The surface this binder covers on the SPbeta prophage-derived protein NrdI of Bacillus subtilis is made mostly of loops, with a few residues from helices and strands. It offers a phenylalanine and a tryptophan to pack against, exposed backbone for hydrogen bonds, and a patch of polar side chains.

The target sequence is: MTYESKTGNVKRFVKALQQEFDVEAIEITDDTIINQEFIHITYTIGFGEVPERTLSFINKNKNKIRGVAVSGNKVWGDNYGLAGDKLSAKFHTPLLLKFELSGTKQDLQKIIQEVQLIDKHNTKLDQAQ

The starting minibinder, 63 residues long, is: MKAKNLDDLIDQIMRKYGIPDTAEARRELRILNAGFKRKYGKDASLDPDLFIAFIRTQDMSQP

Predicted structure:
Amino acid sequence: MTYESKTGNVKRFVKALQQEFDVEAIEITDDTIINQEFIHITYTIGFGEVPERTLSFINKNKNKIRGVAVSGNKVWGDNYGLAGDKLSAKFHTPLLLKFELSGTKQDLQKIIQEVQLIDKHNTKLDQAQ
Amino acid sequence: MKAKNLDDLIDQIMRKYGIPDTAEARRELRILNAGFKRKYGKDASLDPDLFIAFIRTQDMSQP
Repeated sequence: MTYESKTGNVKRFVKALQQEFDVEAIEITDDTIINQEFIHITYTIGFGEVPERTLSFINKNKNKIRGVAVSGNKVWGDNYGLAGDKLSAKFHTPLLLKFELSGTKQDLQKIIQEVQLIDKHNTKLDQAQ
Repeated sequence: MKAKNLDDLIDQIMRKYGIPDTAEARRELRILNAGFKRKYGKDASLDPDLFIAFIRTQDMSQP
């Protein structure tokens, strides 16, 4: 999986996920390229807007993306997690989860299930080759 | 955008972006104004367009 975090909420969610599930996680940079199917986890800027680095990264890797998750804050009403809806529509990839702040245990369980499905798909492709 | 004072600016932002008028949302906007004042040395009501641009640089998933 890949992620972008600014104030640590997404990073804490990813670290909590890695405590419960053996998964590689990459904090993206401007130069990150990925060669495997992945999900991306991001925060929100403004009122429901996508961070520029995340947008650029997904655009460069759009044939490998299999889902997005977004951290937000429900105090913003209909803008909560709207960045995830924008990414889902733009890149034709599922919005897997909207979570508040650093997420809950239920949020972790949802993402683990989605990563497990991606891992099973990757294993099936490797065996069929 | 023009505002008479901070409360008027907050009211206009809430209407423009469909933000529920709650004590929690108003508090978050006032915290953003405090950060704006630290960075630019002026209240957001004196430069609402710059305040909106500042918000677009902020992680809005924080409490």

All structures and outcomes here are computed predictions, not assay results.

Initially, the binder's helices and a connecting loop gather around the target's Phe47 and Trp76, while its tail, from Asp59 onward, reaches target residues including Thr7, Thr44 and Ser71. Each design is compared with its parent, the best design so far.

What happens when I19V, E28A and A53R are made together? Predicted affinity rises, and this design becomes the parent. The binder's smaller Val19 still packs against target Phe47 and Trp76, and its Ala28 keeps the Trp76 contact without glutamate's charge. Binder position 53 makes no lasting contact before or after. Small nonpolar groups may suit this aromatic patch, but no single mutation can take the credit.

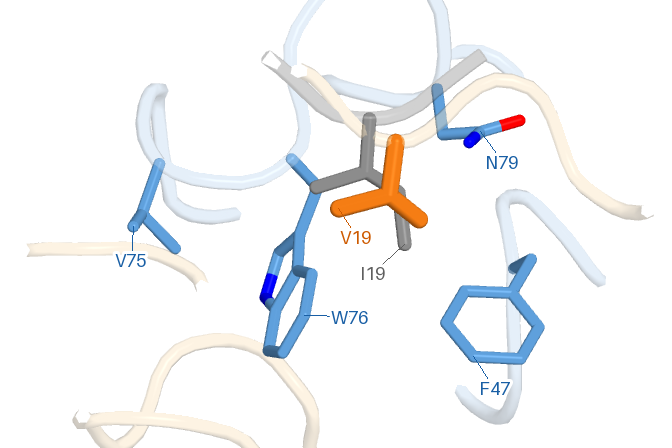
I19V beside target Phe47, Val75, Trp76 and Asn79, with the old side chain gray, the new one orange and target residues blue. Throughout, dashed lines are the polar contacts of just the one model drawn; the text follows the consensus of the predictions, so the two can differ.

How does P20Y fare in the same binder loop as Val19? It underperforms in silico. Proline rests against target Trp76 and Gly77; tyrosine keeps Gly77 and hydrogen-bonds to the target's Asp78, but leaves Trp76. The new bond may not repay the loss of that packing and of proline's rigidity, and the parent stays.

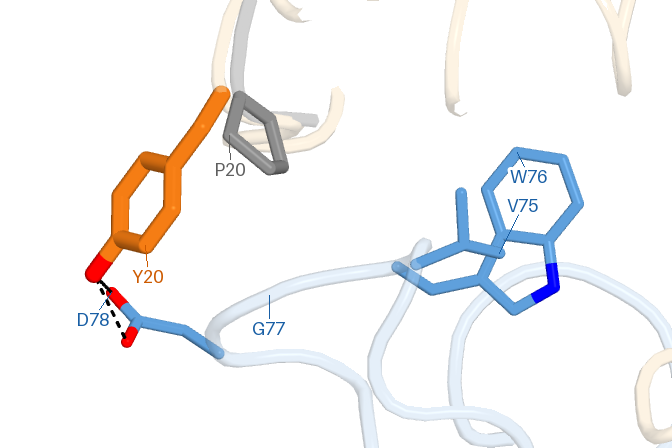
P20Y with target Val75, Trp76, Gly77 and Asp78.

What does Q58W do just past the binder's third helix? The modelled interface deteriorates sharply. Glutamine only grazes target residues 44 to 46, whereas the tryptophan residue forms a backbone hydrogen bond with target Gly46. However, binder Arg56 and Asp59 lose their packing on target Glu49 and Lys6, respectively, suggesting that the bulky ring disturbs its neighbors.

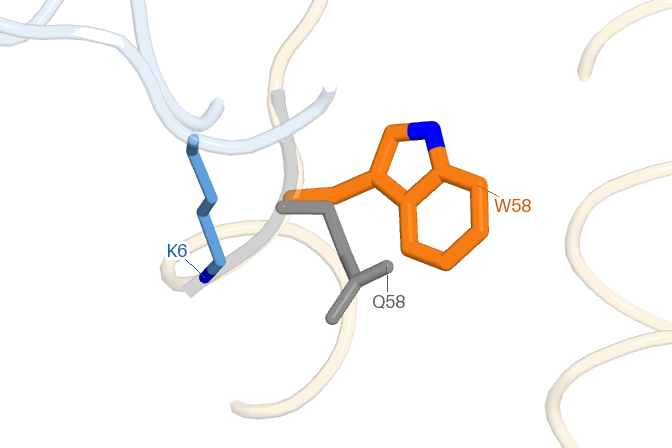
Q58W shown with target Lys6.

And T57S, which removes a methyl group from the third helix? Predicted affinity falls. Either residue hydrogen-bonds through its backbone to target Lys6, and in the binder's tail a bond to target Asn73 passes from Ser61 to Gln62. The contacts do not readily explain the decline.

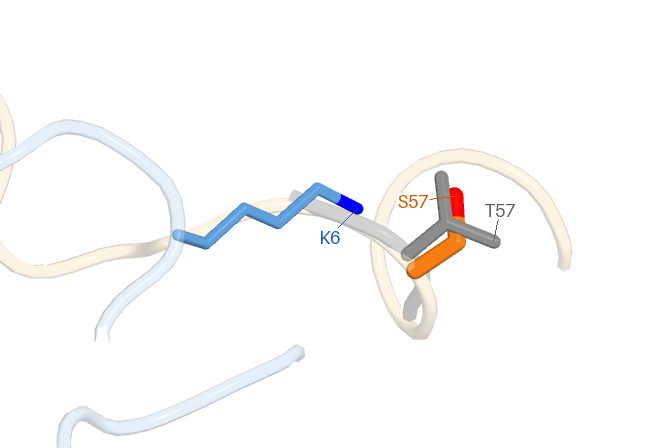
T57S next to target Lys6.

What follows from M60L in the binder's tail? It is predicted to destabilize the complex greatly. Methionine lies against target Thr44, Ile45, Gly46, Phe47 and Trp76. Leucine preserves the backbone hydrogen bonds to Thr44 and Trp76, but packs only against Gly46 and Trp76. Both side chains are hydrophobic, so shape probably matters: a branched one may not fit where flexible methionine does.

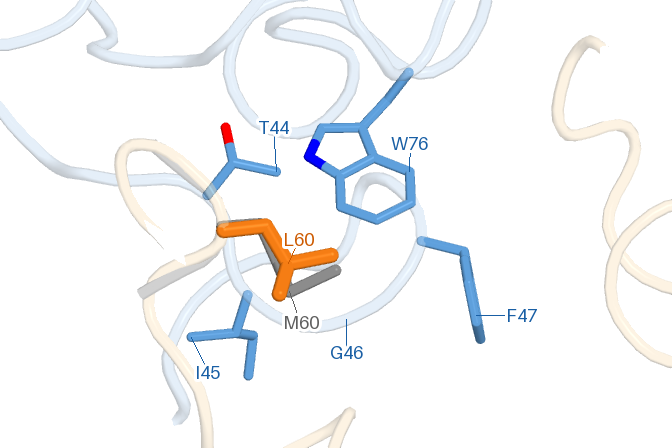
M60L among target Thr44, Ile45, Gly46, Phe47 and Trp76.

How about M60S at the same position? This design underperforms the parent in silico, though less severely than the leucine version. Serine adds hydrogen bonds to target Thr44 but retains packing only with target Ile45. Since it packs less than leucine yet fares better, lost contact cannot be the whole story; a small residue may be easier to accommodate than an ill-fitting one. The binder keeps Met60.

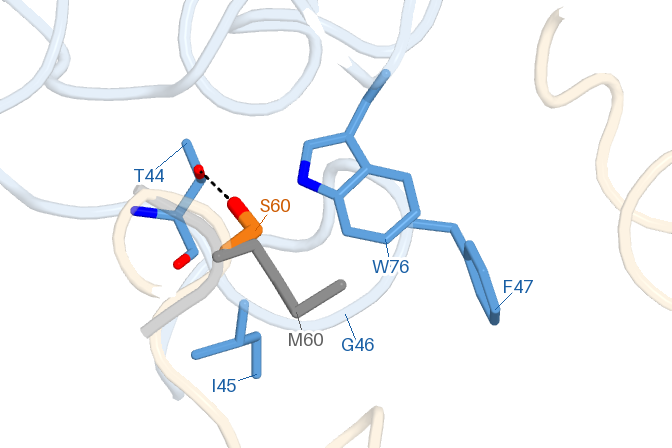
M60S with target residues Thr44 to Phe47 and Trp76.

What comes of E24M, A25M and L29E in the second helix? Predicted affinity falls steeply, and the binder can no longer be placed reliably. In the parent, Glu24 and Ala25 merely brush target Val75, while Leu29 packs against target Trp76. A charge in place of that hydrophobic contact is a plausible cause, but the methionines may contribute too.

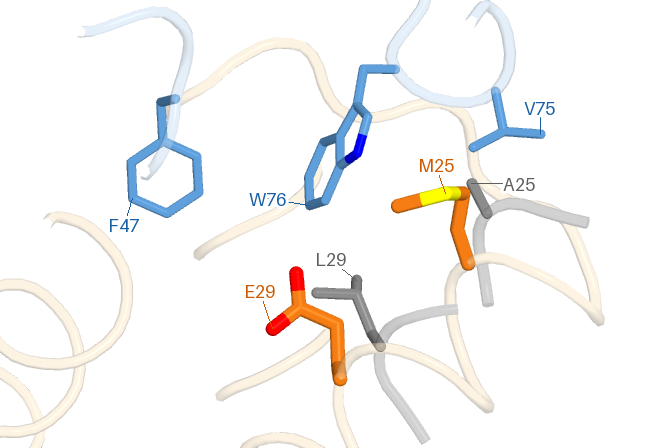
A25M and L29E near target Phe47, Val75 and Trp76.

Where does Q62L, near the binder's end, lead? The modelled interface improves slightly, and the mutation is carried forward. Glutamine touches and hydrogen-bonds to target Thr7; leucine instead packs against target Trp76, a natural partner for a nonpolar side chain. Meanwhile, binder Ser61 trades a hydrogen bond with target Asn9 for one with target Ser71. These exchanges may explain why the gain is small.

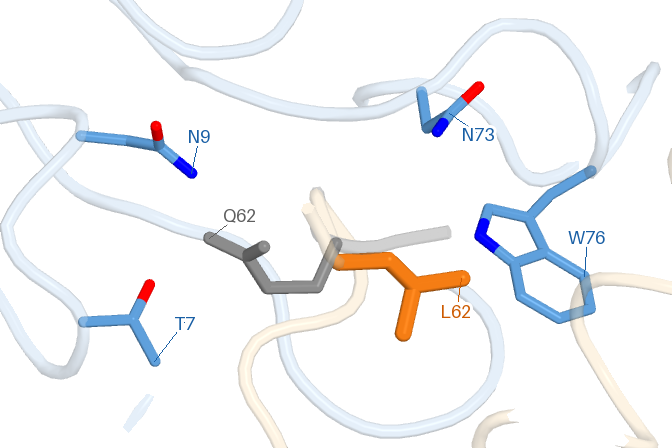
Q62L amid target Thr7, Asn9, Asn73 and Trp76.

What is the effect of three threonines, I55T, R56T and S61T? Together they slightly outperform the parent in silico, and this design replaces it. Binder Thr55 keeps the backbone bond to target Gly46 and the contact with target Phe47, while position 56 gives up its salt bridge to target Glu49. Binder Thr61 hydrogen-bonds to the target's Asn9 and packs against its Ser71, Gly72 and Leu101. Having both a hydroxyl and a methyl may suit that mixed patch, although the individual effects are not separated.

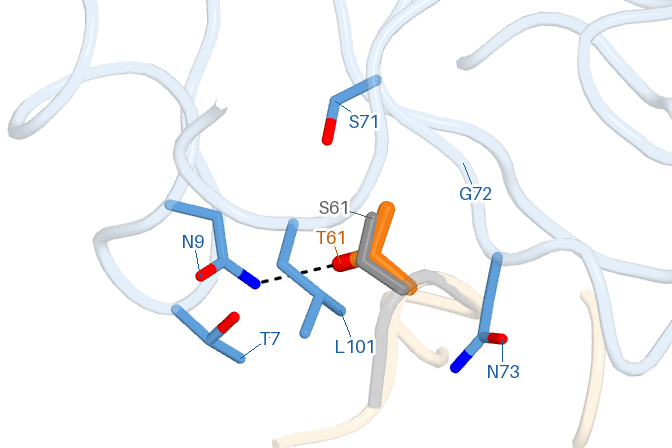
S61T with target Asn9, Ser71, Gly72, Asn73 and Leu101.

How does M60L behave in this new parent? The modelled interface deteriorates badly, leaving no dependable placement of the binder. With no new contacts to inspect, the cause is uncertain, but a large loss in both backgrounds suggests that leucine cannot reproduce methionine's fit against target residues 44 to 47 and Trp76.

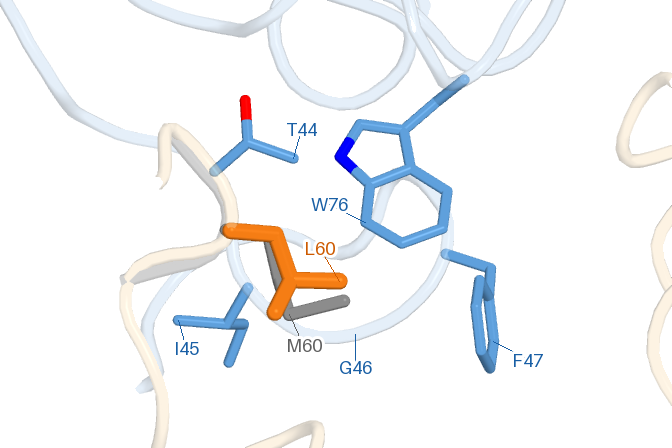
M60L beside target Thr44, Ile45, Gly46, Phe47 and Trp76.

What does Y17W bring to the first helix? Predicted affinity is essentially unchanged, so the parent stays. Like tyrosine, tryptophan lies against target Phe47 and hydrogen-bonds through its backbone to target Asn79. Either aromatic ring appears able to do the job.

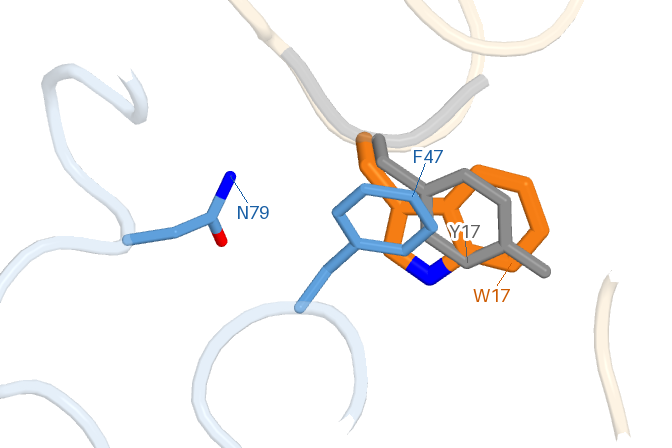
Y17W with target Phe47 and Asn79.

What if Y17E, T55I and M60P are combined? They are predicted to destabilize the complex severely, and no trustworthy arrangement emerges. Binder Ile55 was present in earlier parents, so suspicion falls on the other mutations. Glutamate replaces a ring beside target Phe47 with a charge, and proline lacks both methionine's reach and a backbone NH to donate.

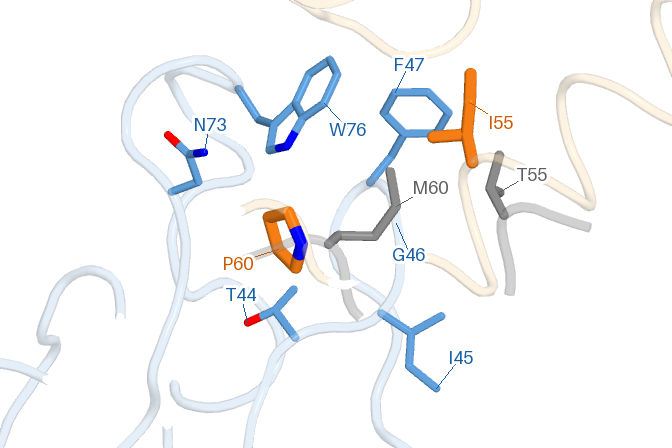
M60P and T55I near target residues Thr44 to Phe47, Asn73 and Trp76.

How do T56Q, M60F and P63Y work out? The modelled interface deteriorates. Binder Gln56 only skims the target, as threonine does. At binder position 60, phenylalanine keeps methionine's contacts except the packing against target Thr44, and binder Tyr63 gains contacts with target Asn9 and Leu101. A rigid ring may fit less well than methionine, but the contacts do not settle the cause.

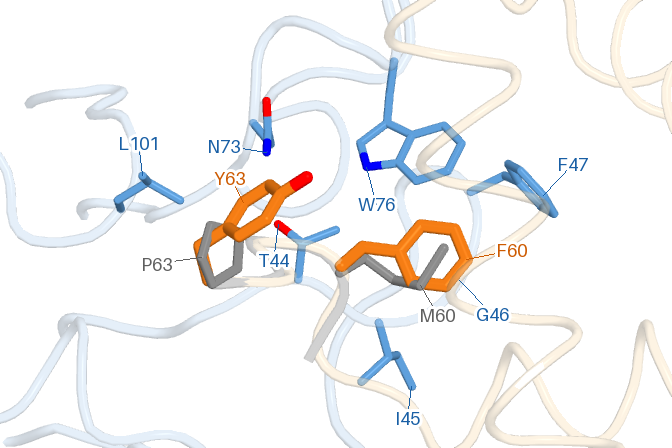
M60F and P63Y with target Thr44, Phe47, Trp76 and Leu101.

And the combination of Y17T, I52W and D59T? It underperforms by a wide margin in silico, with no reliable bound structure. In the parent, Tyr17 packs against target Phe47, which the binder's Ile52 hardly reaches. The parent's Asp59 sits against target Lys6, Thr7 and Tyr43, hydrogen-bonding to Thr7. The lost ring, the added bulk or the lost negative charge near a lysine could each be responsible.

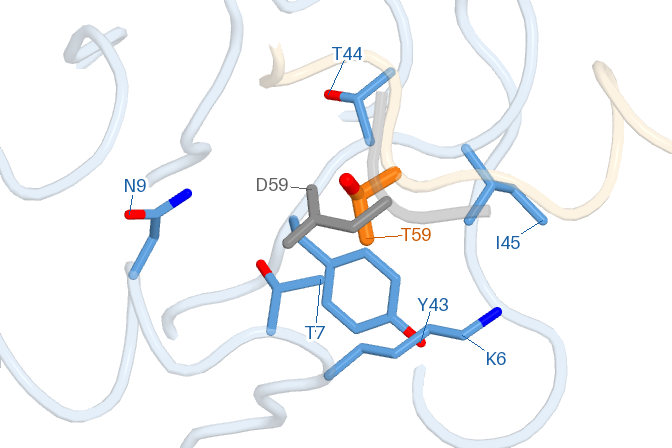
D59T beside target Lys6, Thr7, Asn9 and Tyr43.

What do three leucines, Y17L, V19L and T56L, produce? A large fall in predicted affinity. Binder Leu17 still touches target Phe47 but loses the backbone bond to target Asn79. Binder Leu19 keeps valine's partners and Leu56 reaches target Glu49, yet binder Ile13 loses contact with Phe47. Perhaps the packing around this ring depends on shape as well as hydrophobicity.

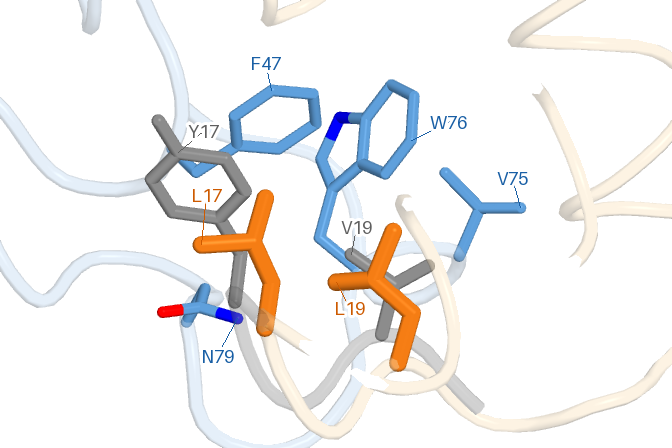
V19L and Y17L with target Phe47, Val75, Trp76 and Asn79.

How does the binder respond to Y17I, Q58I and L62F? Its modelled interface deteriorates greatly, and its position on the target becomes uncertain. The mutations remove the ring facing target Phe47, put a branched residue at lightly engaged binder position 58, and enlarge a side chain resting on target Trp76. Any of them could contribute, and none is kept.

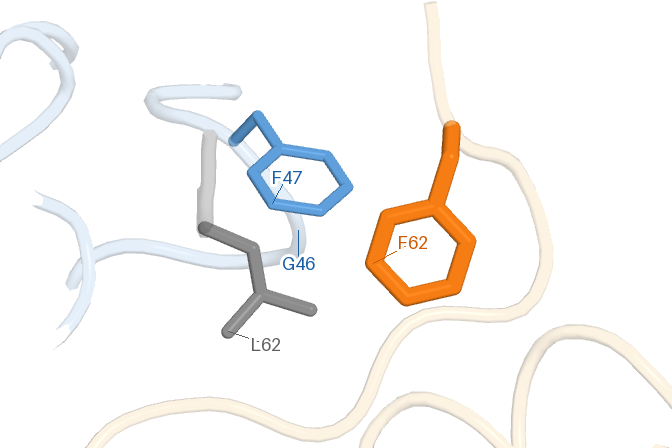
L62F with target Gly46 and Phe47, the old binder laid onto the new pose.

The best design overall carries I19V, E28A, A53R, I55T, R56T, S61T and Q62L. It far outperforms the starting binder in silico, and its interface is predicted with confidence.

Its sequence is: MKAKNLDDLIDQIMRKYGVPDTAEARRALRILNAGFKRKYGKDASLDPDLFIRFTTTQDMTLP

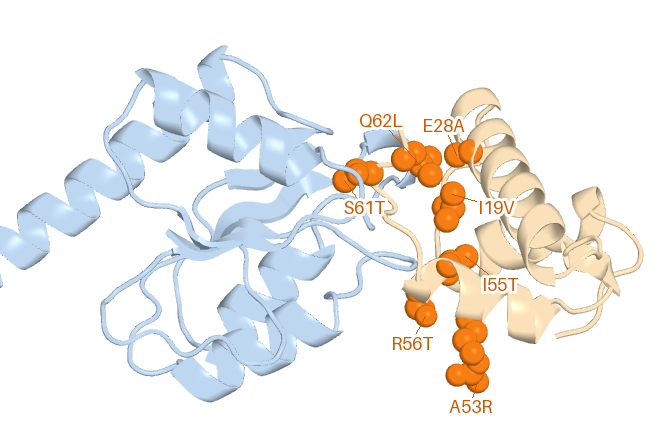
The whole final complex, with the target pale blue, the binder pale orange and side chains that differ from the start as orange spheres.

The predictions favor a binder that surrounds the target's Phe47 and Trp76 with well-fitted, largely nonpolar side chains. Binder Ile13, Tyr17, Val19, Pro20, Ala28, Leu29, Leu32 and Leu62 supply that cover. Binder position 17 accepts tyrosine or tryptophan; every nonaromatic replacement accompanies a large predicted loss, though always alongside other mutations.

In the binder's tail, they favor flexible, unbranched Met60, which spans target residues 44 to 47 and Trp76, flanked by Asp59 and Thr61 as polar partners for target Thr7 and Asn9. Backbone hydrogen bonds from binder positions 55 and 60 to target Gly46 and Thr44 complete the fit, whereas the best design does without a salt bridge to target Glu49.

They disfavor replacing the binder's Met60, even with leucine, as well as tyrosine at binder position 20, serine at 57, tryptophan at 58 and, less certainly, a charge at 29. On this surface, a new hydrogen bond is generally not expected to make up for disturbed packing.